# Shaping an antibody against Elongin-B

How do you get a grip on a surface that is already comfortable in water? Our site on Elongin-B offers glutamines, serines and an arginine on loops, mixed with prolines and bordered by strands bearing phenylalanines and charged side chains. Every polar group we bury gives up water and needs a partner in return. The structures and binding effects here come from a model, not from experiments.

Here is the target: NTSQDVFLMIRRHKTTIFTDAKESSTVYELKRIVEGILKRPPEEQRLYKDDQLLEDTKTLGDCGFTSQTARPQAPATVGLALRTA

And here is our starting antibody Fv: VH: EVQLQESGPSLVKPSQTLSLTCSVTGDSVTRFEWSWIRKFPGNKLEYMGYILLGGDTYYHPSLKSRISITRDTSKNQYYLQLNSVTTEDTATYYCARGLLDYWGQGTSVTVSS VL: DIVLTQSPATLSVTPGDSVSLSCRASQSVSSLLHWYQQKSHESPRLLIKYASRRVSGIPSRFSGSGSGTDFTLSINSVETEDFGMYFCQQSATRNPTFGGGTKLEIK

Here is the predicted structure of the unmutated complex.
Amino acid sequence: NTSQDVFLMIRRHKTTIFTDAKESSTVYELKRIVEGILKRPPEEQRLYKDDQLLEDTKTLGDCGFTSQTARPQAPATVGLALRTA
Amino acid sequence: EVQLQESGPSLVKPSQTLSLTCSVTGDSVTRFEWSWIRKFPGNKLEYMGYILLGGDTYYHPSLKSRISITRDTSKNQYYLQLNSVTTEDTATYYCARGLLDYWGQGTSVTVSS
Amino acid sequence: DIVLTQSPATLSVTPGDSVSLSCRASQSVSSLLHWYQQKSHESPRLLIKYASRRVSGIPSRFSGSGSGTDFTLSINSVETEDFGMYFCQQSATRNPTFGGGTKLEIK
Repeated sequence: NTSQDVFLMIRRHKTTIFTDAKESSTVYELKRIVEGILKRPPEEQRLYKDDQLLEDTKTLGDCGFTSQTARPQAPATVGLALRTA
Repeated sequence: EVQLQESGPSLVKPSQTLSLTCSVTGDSVTRFEWSWIRKFPGNKLEYMGYILLGGDTYYHPSLKSRISITRDTSKNQYYLQLNSVTTEDTATYYCARGLLDYWGQGTSVTVSS
Repeated sequence: DIVLTQSPATLSVTPGDSVSLSCRASQSVSSLLHWYQQKSHESPRLLIKYASRRVSGIPSRFSGSGSGTDFTLSINSVETEDFGMYFCQQSATRNPTFGGGTKLEIK
């Protein structure tokens, strides 16, 4: 296993989801984790780093989440917006 | 289940080097942050330092000149080395997984001539 | 260094009382503040992470609140097993620090 874990706070409004993922995981895979928690499919999710929309095919590492900046004691923030049904 | 256990000497003479081992089972020392914390007489805690997932280390500024934290991934252990100890280093030493959700039972170390 | 000041230093209560423990940081730590319990001859036990998130297995009578510089650990209806030391700890910088602790003791 060559990929490191990154620790994230996925925030929407007043809701925060704490989770970990591999640095090599894609944004789409992170959306699947969110789906398991919020029961909303990836197609309804938009994920952000700061104000930049994250593309499904990019890895979390490509998006700037690394094991040095997304730490267990200081997780990195991912914004979440949900599209209305 | 994650378990941590400290091992090493309980008595060290002043000016010597204190060396402690933390043995980890149920998790990998490469997946989380791994910390050393000590409790002084008088119930005061000090966060001594930690090793990150990628192997980088961070140390308490007052200890930086004499502390080293390392790990051995093949043995799933990480280590504390504290050089040039004095009686002020007498404490109970704990290893812990960062966010400090799993702790060892602690090992009491006395520095005395 | 971020200094965490805990007050009161000692809090004497009767089982069944509800109490609040304070932790004040010398500069903002956002929500990166965590609470621990340590009983005599035991290792510390993480109670609350990220200011308000109770750890799995921690009784619901424990709750945390606050952000920035002022934080509170609340215990509703203290039980006899709750007596001991309580520490706050910040992880907002690469030099994490502990507060000085509050001793919760039986009146």

HC and LC mark the binder's heavy and light chains, each numbered sequentially; residues without a prefix belong to the target. Each trial mutates the best design so far, the incumbent.

## 1. HC L53T

Following HC L53T, the binder is predicted to hold the target far less tightly. The leucine, in CDR-H2, rests against S67, and with threonine there the complex has no reliable arrangement. That contact alone hardly explains so large a fall. We keep the starting design.

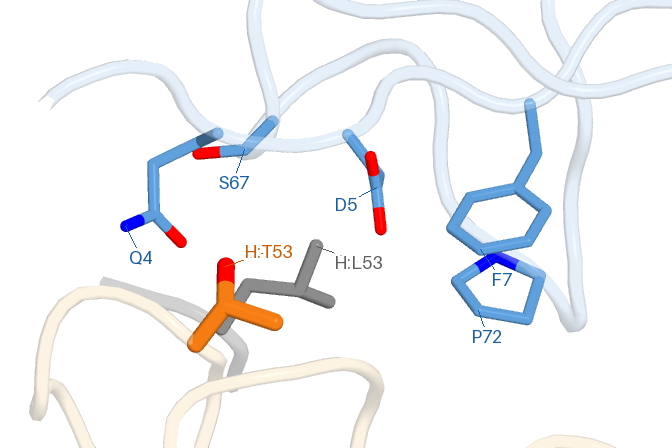
HC L53T is laid onto the earlier pose near Q4, D5 and S67, with the old side chain gray, the new one orange and target residues blue. Throughout, dashed lines are the polar contacts of just the one model drawn; the description keeps to bonds found in a majority of the models.

## 2. HC D56H

As a variant of the incumbent, HC D56H is modelled as a roughly equal binder. Neither side chain at this CDR-H2 position makes lasting contact with the target, so the lost charge presumably matters little. The aspartate stays.

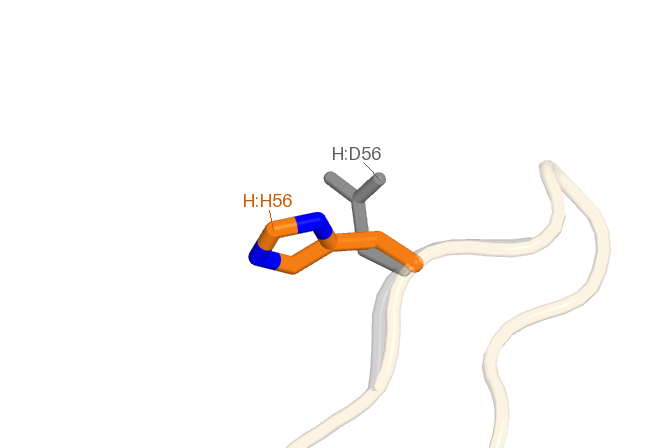
HC D56H, with the old binder laid onto the new pose and no target residue near enough to draw.

## 3. HC T30R/LC Y50R

The HC T30R/LC Y50R variant is expected to bind much less tightly than the incumbent. HC T30, in CDR-H1, only grazes Q4, but LC Y50, in CDR-L2, lies against F18 and P75 and hydrogen-bonds to the P72 backbone. The variant cannot be placed with confidence. Losing an aromatic ring from that nonpolar patch is a plausible cause, though we cannot separate the mutations. We take neither.

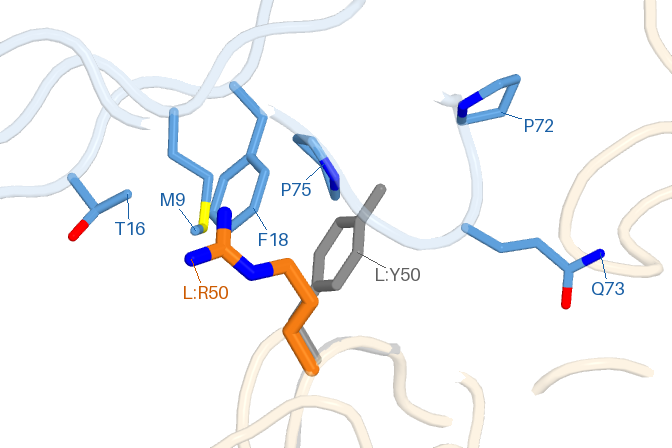
LC Y50R, laid onto the earlier pose beside F18, P72 and P75.

## 4. HC L99E

HC L99E yields a binder whose predicted grip is far weaker. This CDR-H3 leucine sits against Q73, and with glutamate no convincing binding geometry emerges. Perhaps the spot is too enclosed for a carboxylate, which is costly to strip of water. The incumbent stands.

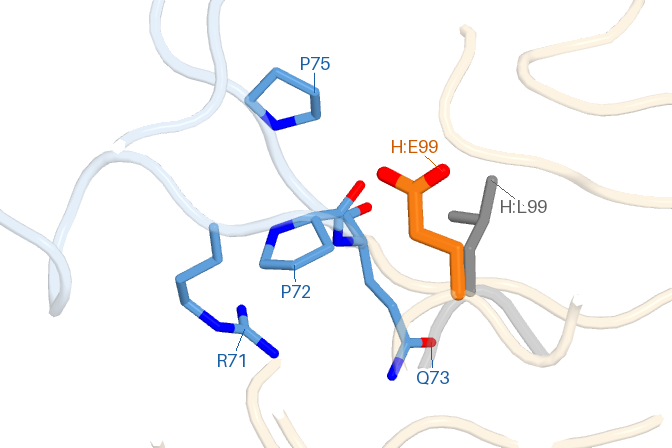
HC L99E, overlaid on the earlier pose near R71, P72, Q73 and P75.

## 5. LC S91T

The LC S91T variant is computed to lose affinity. The CDR-L3 serine nestles against Q73 and hydrogen-bonds to its backbone. Threonine keeps the hydroxyl but adds a methyl, so we might suspect crowding, although the variant's pose is too uncertain to show it. Serine stays.

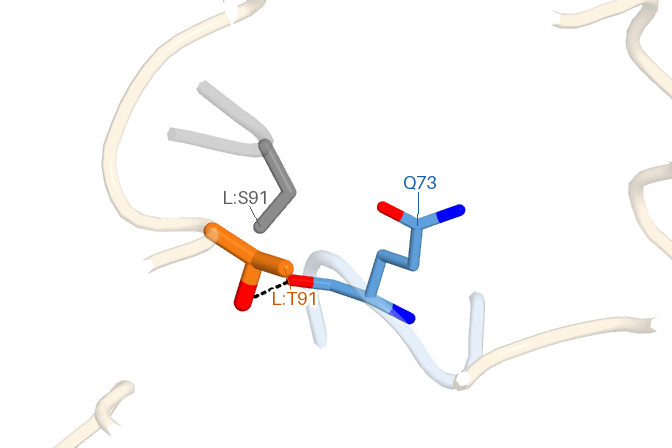
LC S91T beside Q73.

## 6. HC T30V/LC L32N

Predicted binding after HC T30V/LC L32N is far worse than the incumbent's. HC T30 brushes Q4, while LC L32, in CDR-L1, skims Q73, A74 and P75. The variant has no trustworthy pose, and such light contacts explain neither the size of the loss nor which mutation causes it. Both are dropped.

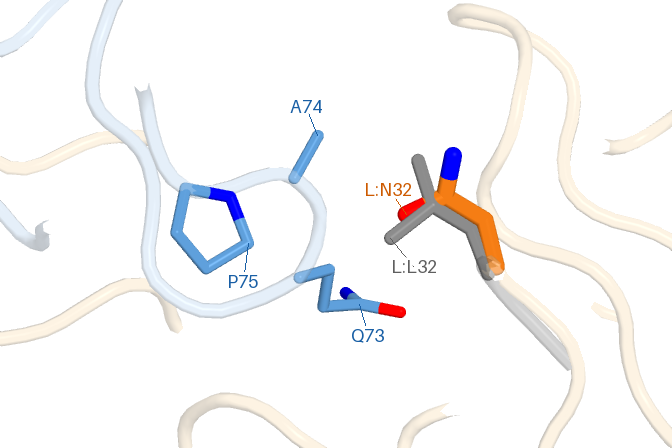
LC L32N, laid onto the earlier pose next to Q73, A74 and P75.

## 7. HC L99G

Following HC L99G, the binder is predicted to bind more tightly. Where leucine leaned on Q73, the glycine backbone now hydrogen-bonds to it. Look at the neighbors, too. Q73 gives up its hydrogen bond with framework HC Y47, gains one with framework LC Y36 and settles against LC H34, while LC L32 closes onto P75.

Removing a side chain seems to let Q73 seat itself better between the chains, room that glutamate would not have offered. HC L99G is carried forward.

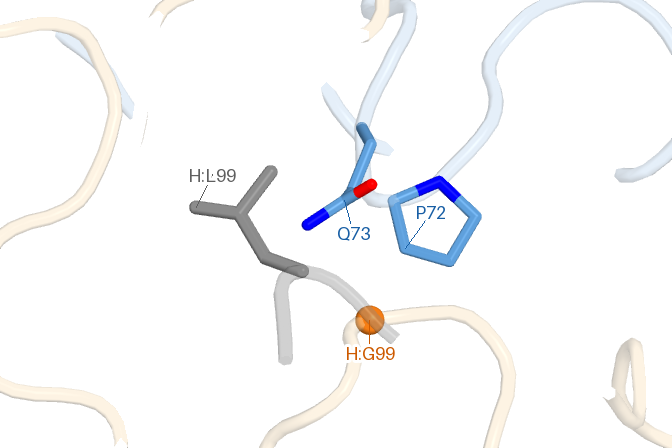
HC L99G with P72 and Q73.

## 8. HC L53E

As a variant of the new incumbent, HC L53E is a weaker binder in the model. The leucine now rests on Q4. Glutamate keeps that contact, presses against D5 and hydrogen-bonds to its backbone, but this brings negative charges together.

Elsewhere, HC D56 and LC R94 gain hydrogen bonds to Q68 and LC Y50 meets Q73, while LC L32 loses its packing with P75 and LC H34 with Q73. Repulsion and lost packing apparently outweigh the new bonds, and we keep the incumbent.

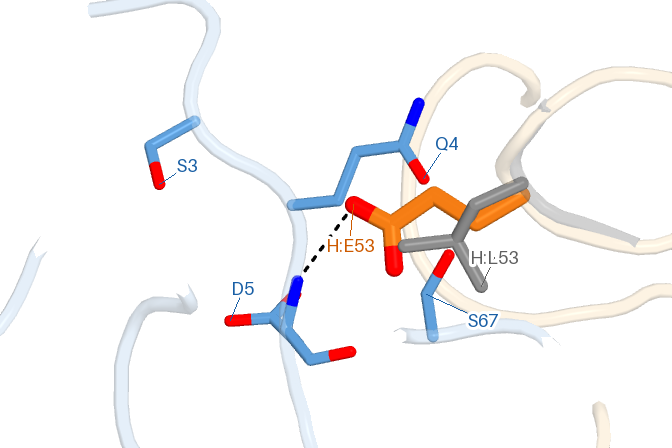
HC L53E near S3, Q4, D5 and S67, with the old binder laid onto the new pose.

## 9. HC E33F/LC S91D

Taken together, HC E33F/LC S91D is expected to bind far less tightly. HC E33, in CDR-H1, lies along R71 and forms a salt bridge that phenylalanine cannot make. Aspartate, meanwhile, puts a charge where LC S91 meets the Q73 backbone. Either could do the damage, and we have no dependable pose to inspect. Neither is kept.

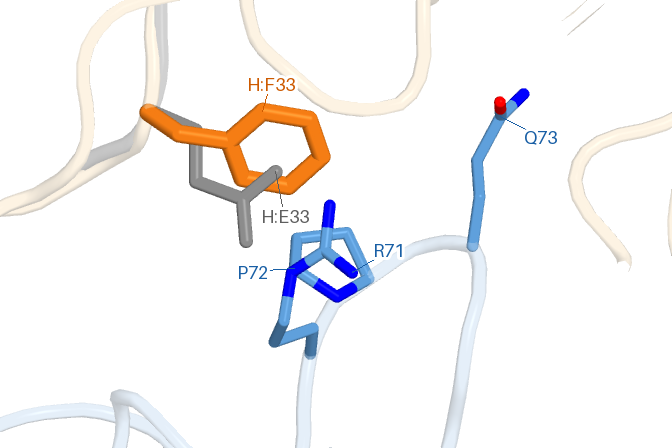
HC E33F, overlaid on the earlier pose by R71, P72 and Q73.

## 10. HC G54N/LC R53Q

HC G54N/LC R53Q yields a binder with a firmer predicted grip. In CDR-H2, glycine scarcely reached Q68, whereas asparagine lies against it, and neighboring HC L53 regains S67. In CDR-L2, glutamine preserves the arginine's packing with F18 but loses its hydrogen bond to that residue's backbone. A closer fit around S67 and Q68 may be the benefit, but the credit belongs to the pair. Both join the incumbent.

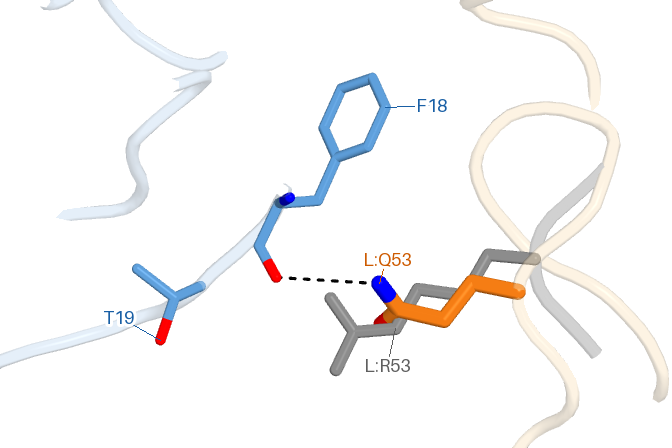
LC R53Q beside F18 and T19.

## 11. HC R31T

The HC R31T variant is computed to keep about the same affinity. This CDR-H1 arginine touches T2 and hydrogen-bonds to the S3 backbone, but it sits near the positive K22. Threonine merely brushes Q4. Lost contacts and relieved repulsion may cancel, and arginine remains.

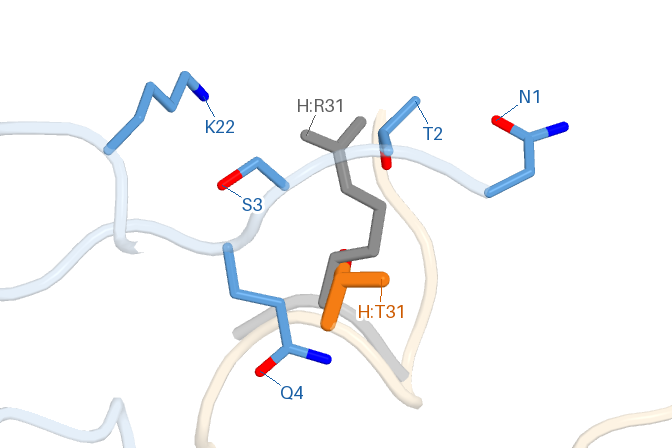
HC R31T near T2, S3, Q4 and K22.

## 12. HC L100V

Modelled binding after HC L100V is worse than the incumbent's. Leucine and valine alike only graze Q73 from CDR-H3. The difference appears elsewhere, as HC F32 loses its packing against F7 and P72. The longer leucine may therefore support the interface indirectly, and we keep it.

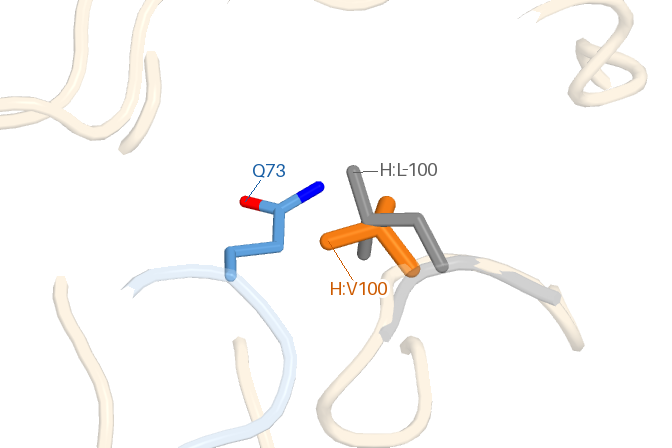
HC L100V with Q73.

## 13. HC N54F/LC Y50T

Following HC N54F/LC Y50T, the binder is predicted to hold on far less tightly. A bulky ring replaces the asparagine against Q68, and threonine is probably too short to cover F18 and P75 or reach the P72 backbone as tyrosine does. No credible pose results. Suspicion again falls on losing LC Y50, but again it has company. The incumbent is unchanged.

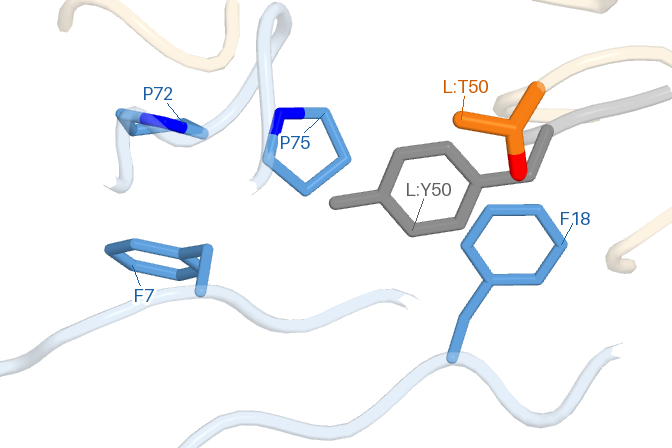
LC Y50T among F7, F18, P72 and P75.

## 14. LC Q89L

As a variant of the incumbent, LC Q89L is a much weaker binder by prediction. The CDR-L3 glutamine hydrogen-bonds to Q73, and with leucine the binding geometry becomes uncertain. A hydrocarbon side chain would likely leave the target's amide short of a partner. Glutamine stays.

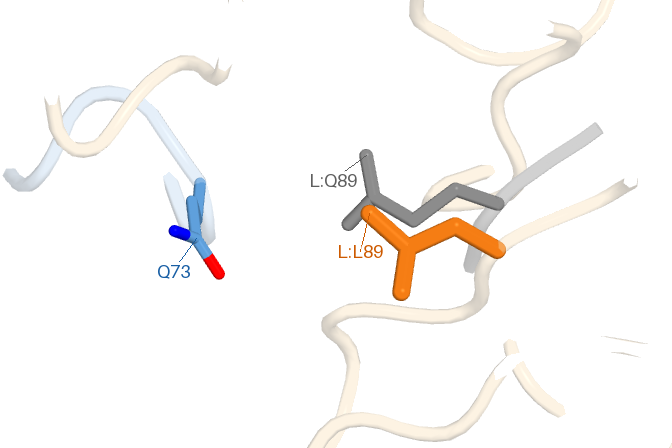
LC Q89L next to Q73.

## 15. HC L53T

Taken alone on the present incumbent, HC L53T is expected to tighten binding. Threonine keeps the leucine's packing with Q4 and S67 and adds hydrogen bonds to S67 and Q68. The HC T30 backbone also gains a hydrogen bond to Q4, although LC L32 eases off P75.

Remember that this same mutation fared very badly in trial 1. Since then we have acquired HC L99G and HC G54N/LC R53Q, which may position the loop so that a hydroxyl finds partners. This time threonine is carried forward.

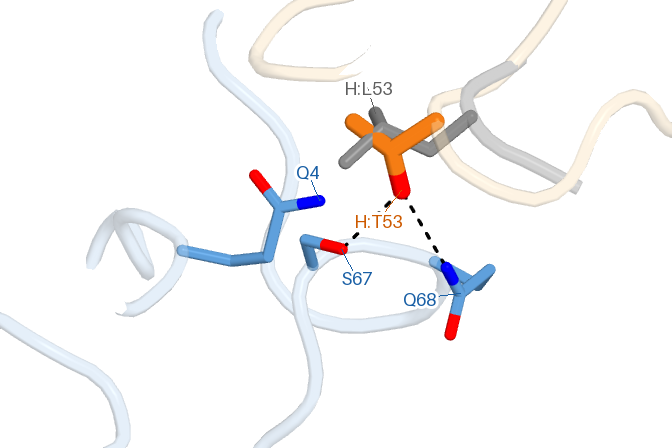
HC L53T with Q4, S67 and Q68.

## 16. LC L32S

LC L32S yields a binder computed to grip less firmly. Leucine lightly touches Q73 and P75, while serine makes no persistent contact. Even loose nonpolar cover seems useful here, which would also fit the asparagine result in trial 6. We retain leucine.

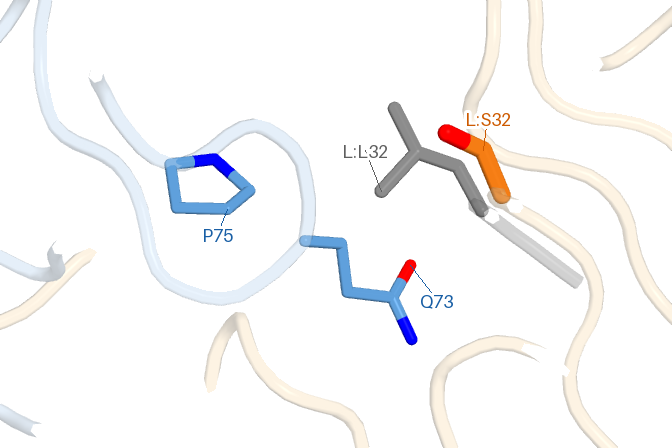
LC L32S near Q73 and P75.

## 17. HC Y50T/HC L100D

The HC Y50T/HC L100D variant is predicted to lose a great deal of affinity. It removes the CDR-H2 tyrosine that lies against R71 and puts a charge in place of the leucine near Q73. Both changes could hurt, but with paired mutations and no reliable pose we cannot divide the blame. Neither is adopted.

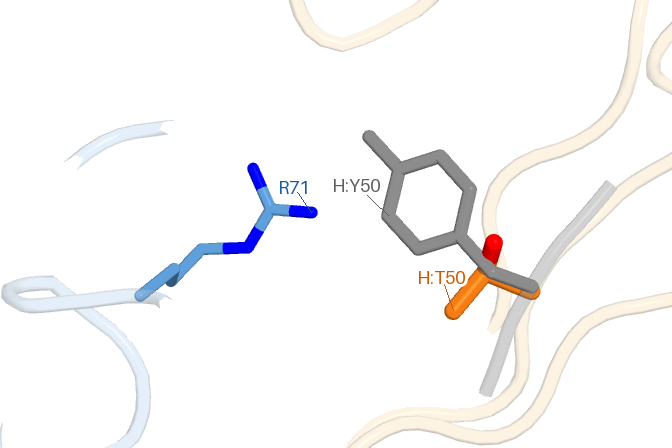
HC Y50T, laid onto the earlier pose beside R71.

## What this target wants

The best design is that of trial 15, carrying HC L53T/HC G54N/HC L99G/LC R53Q. Its interface is confidently modelled, and its predicted binding is far better than at the start.

Here is its sequence: VH: EVQLQESGPSLVKPSQTLSLTCSVTGDSVTRFEWSWIRKFPGNKLEYMGYILTNGDTYYHPSLKSRISITRDTSKNQYYLQLNSVTTEDTATYYCARGGLDYWGQGTSVTVSS VL: DIVLTQSPATLSVTPGDSVSLSCRASQSVSSLLHWYQQKSHESPRLLIKYASQRVSGIPSRFSGSGSGTDFTLSINSVETEDFGMYFCQQSATRNPTFGGGTKLEIK

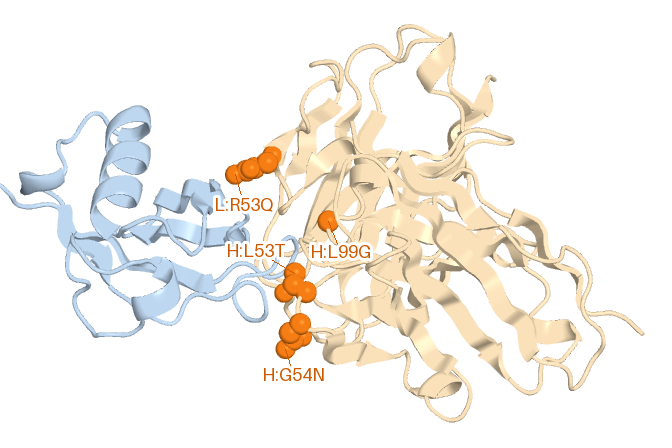
The final complex, with the target pale blue, the binder pale orange and side chains that differ from the start as orange spheres.

The predictions favor, first, room and neutral hydrogen-bonding partners for Q73: glycine at HC 99, a small serine at LC 91, the amide of LC Q89 and the hydroxyl of LC Y36, with LC H34 alongside. Next door, R71 is met by the acidic HC E33 and flanked by HC Y50 and HC L52. The aromatic rings of HC F32 and LC Y50 cover the target's phenylalanines and prolines, with LC Q53 also against F18. Around S67 and Q68, the modest polar side chains of HC T53 and HC N54 are favored, the threonine only in the later background.

The predictions argue against a charge at HC 99, an acid beside D5, extra bulk at LC 91 and a nonpolar replacement for LC Q89. They also discourage shortening HC L100 or LC L32, however little those leucines appear to touch.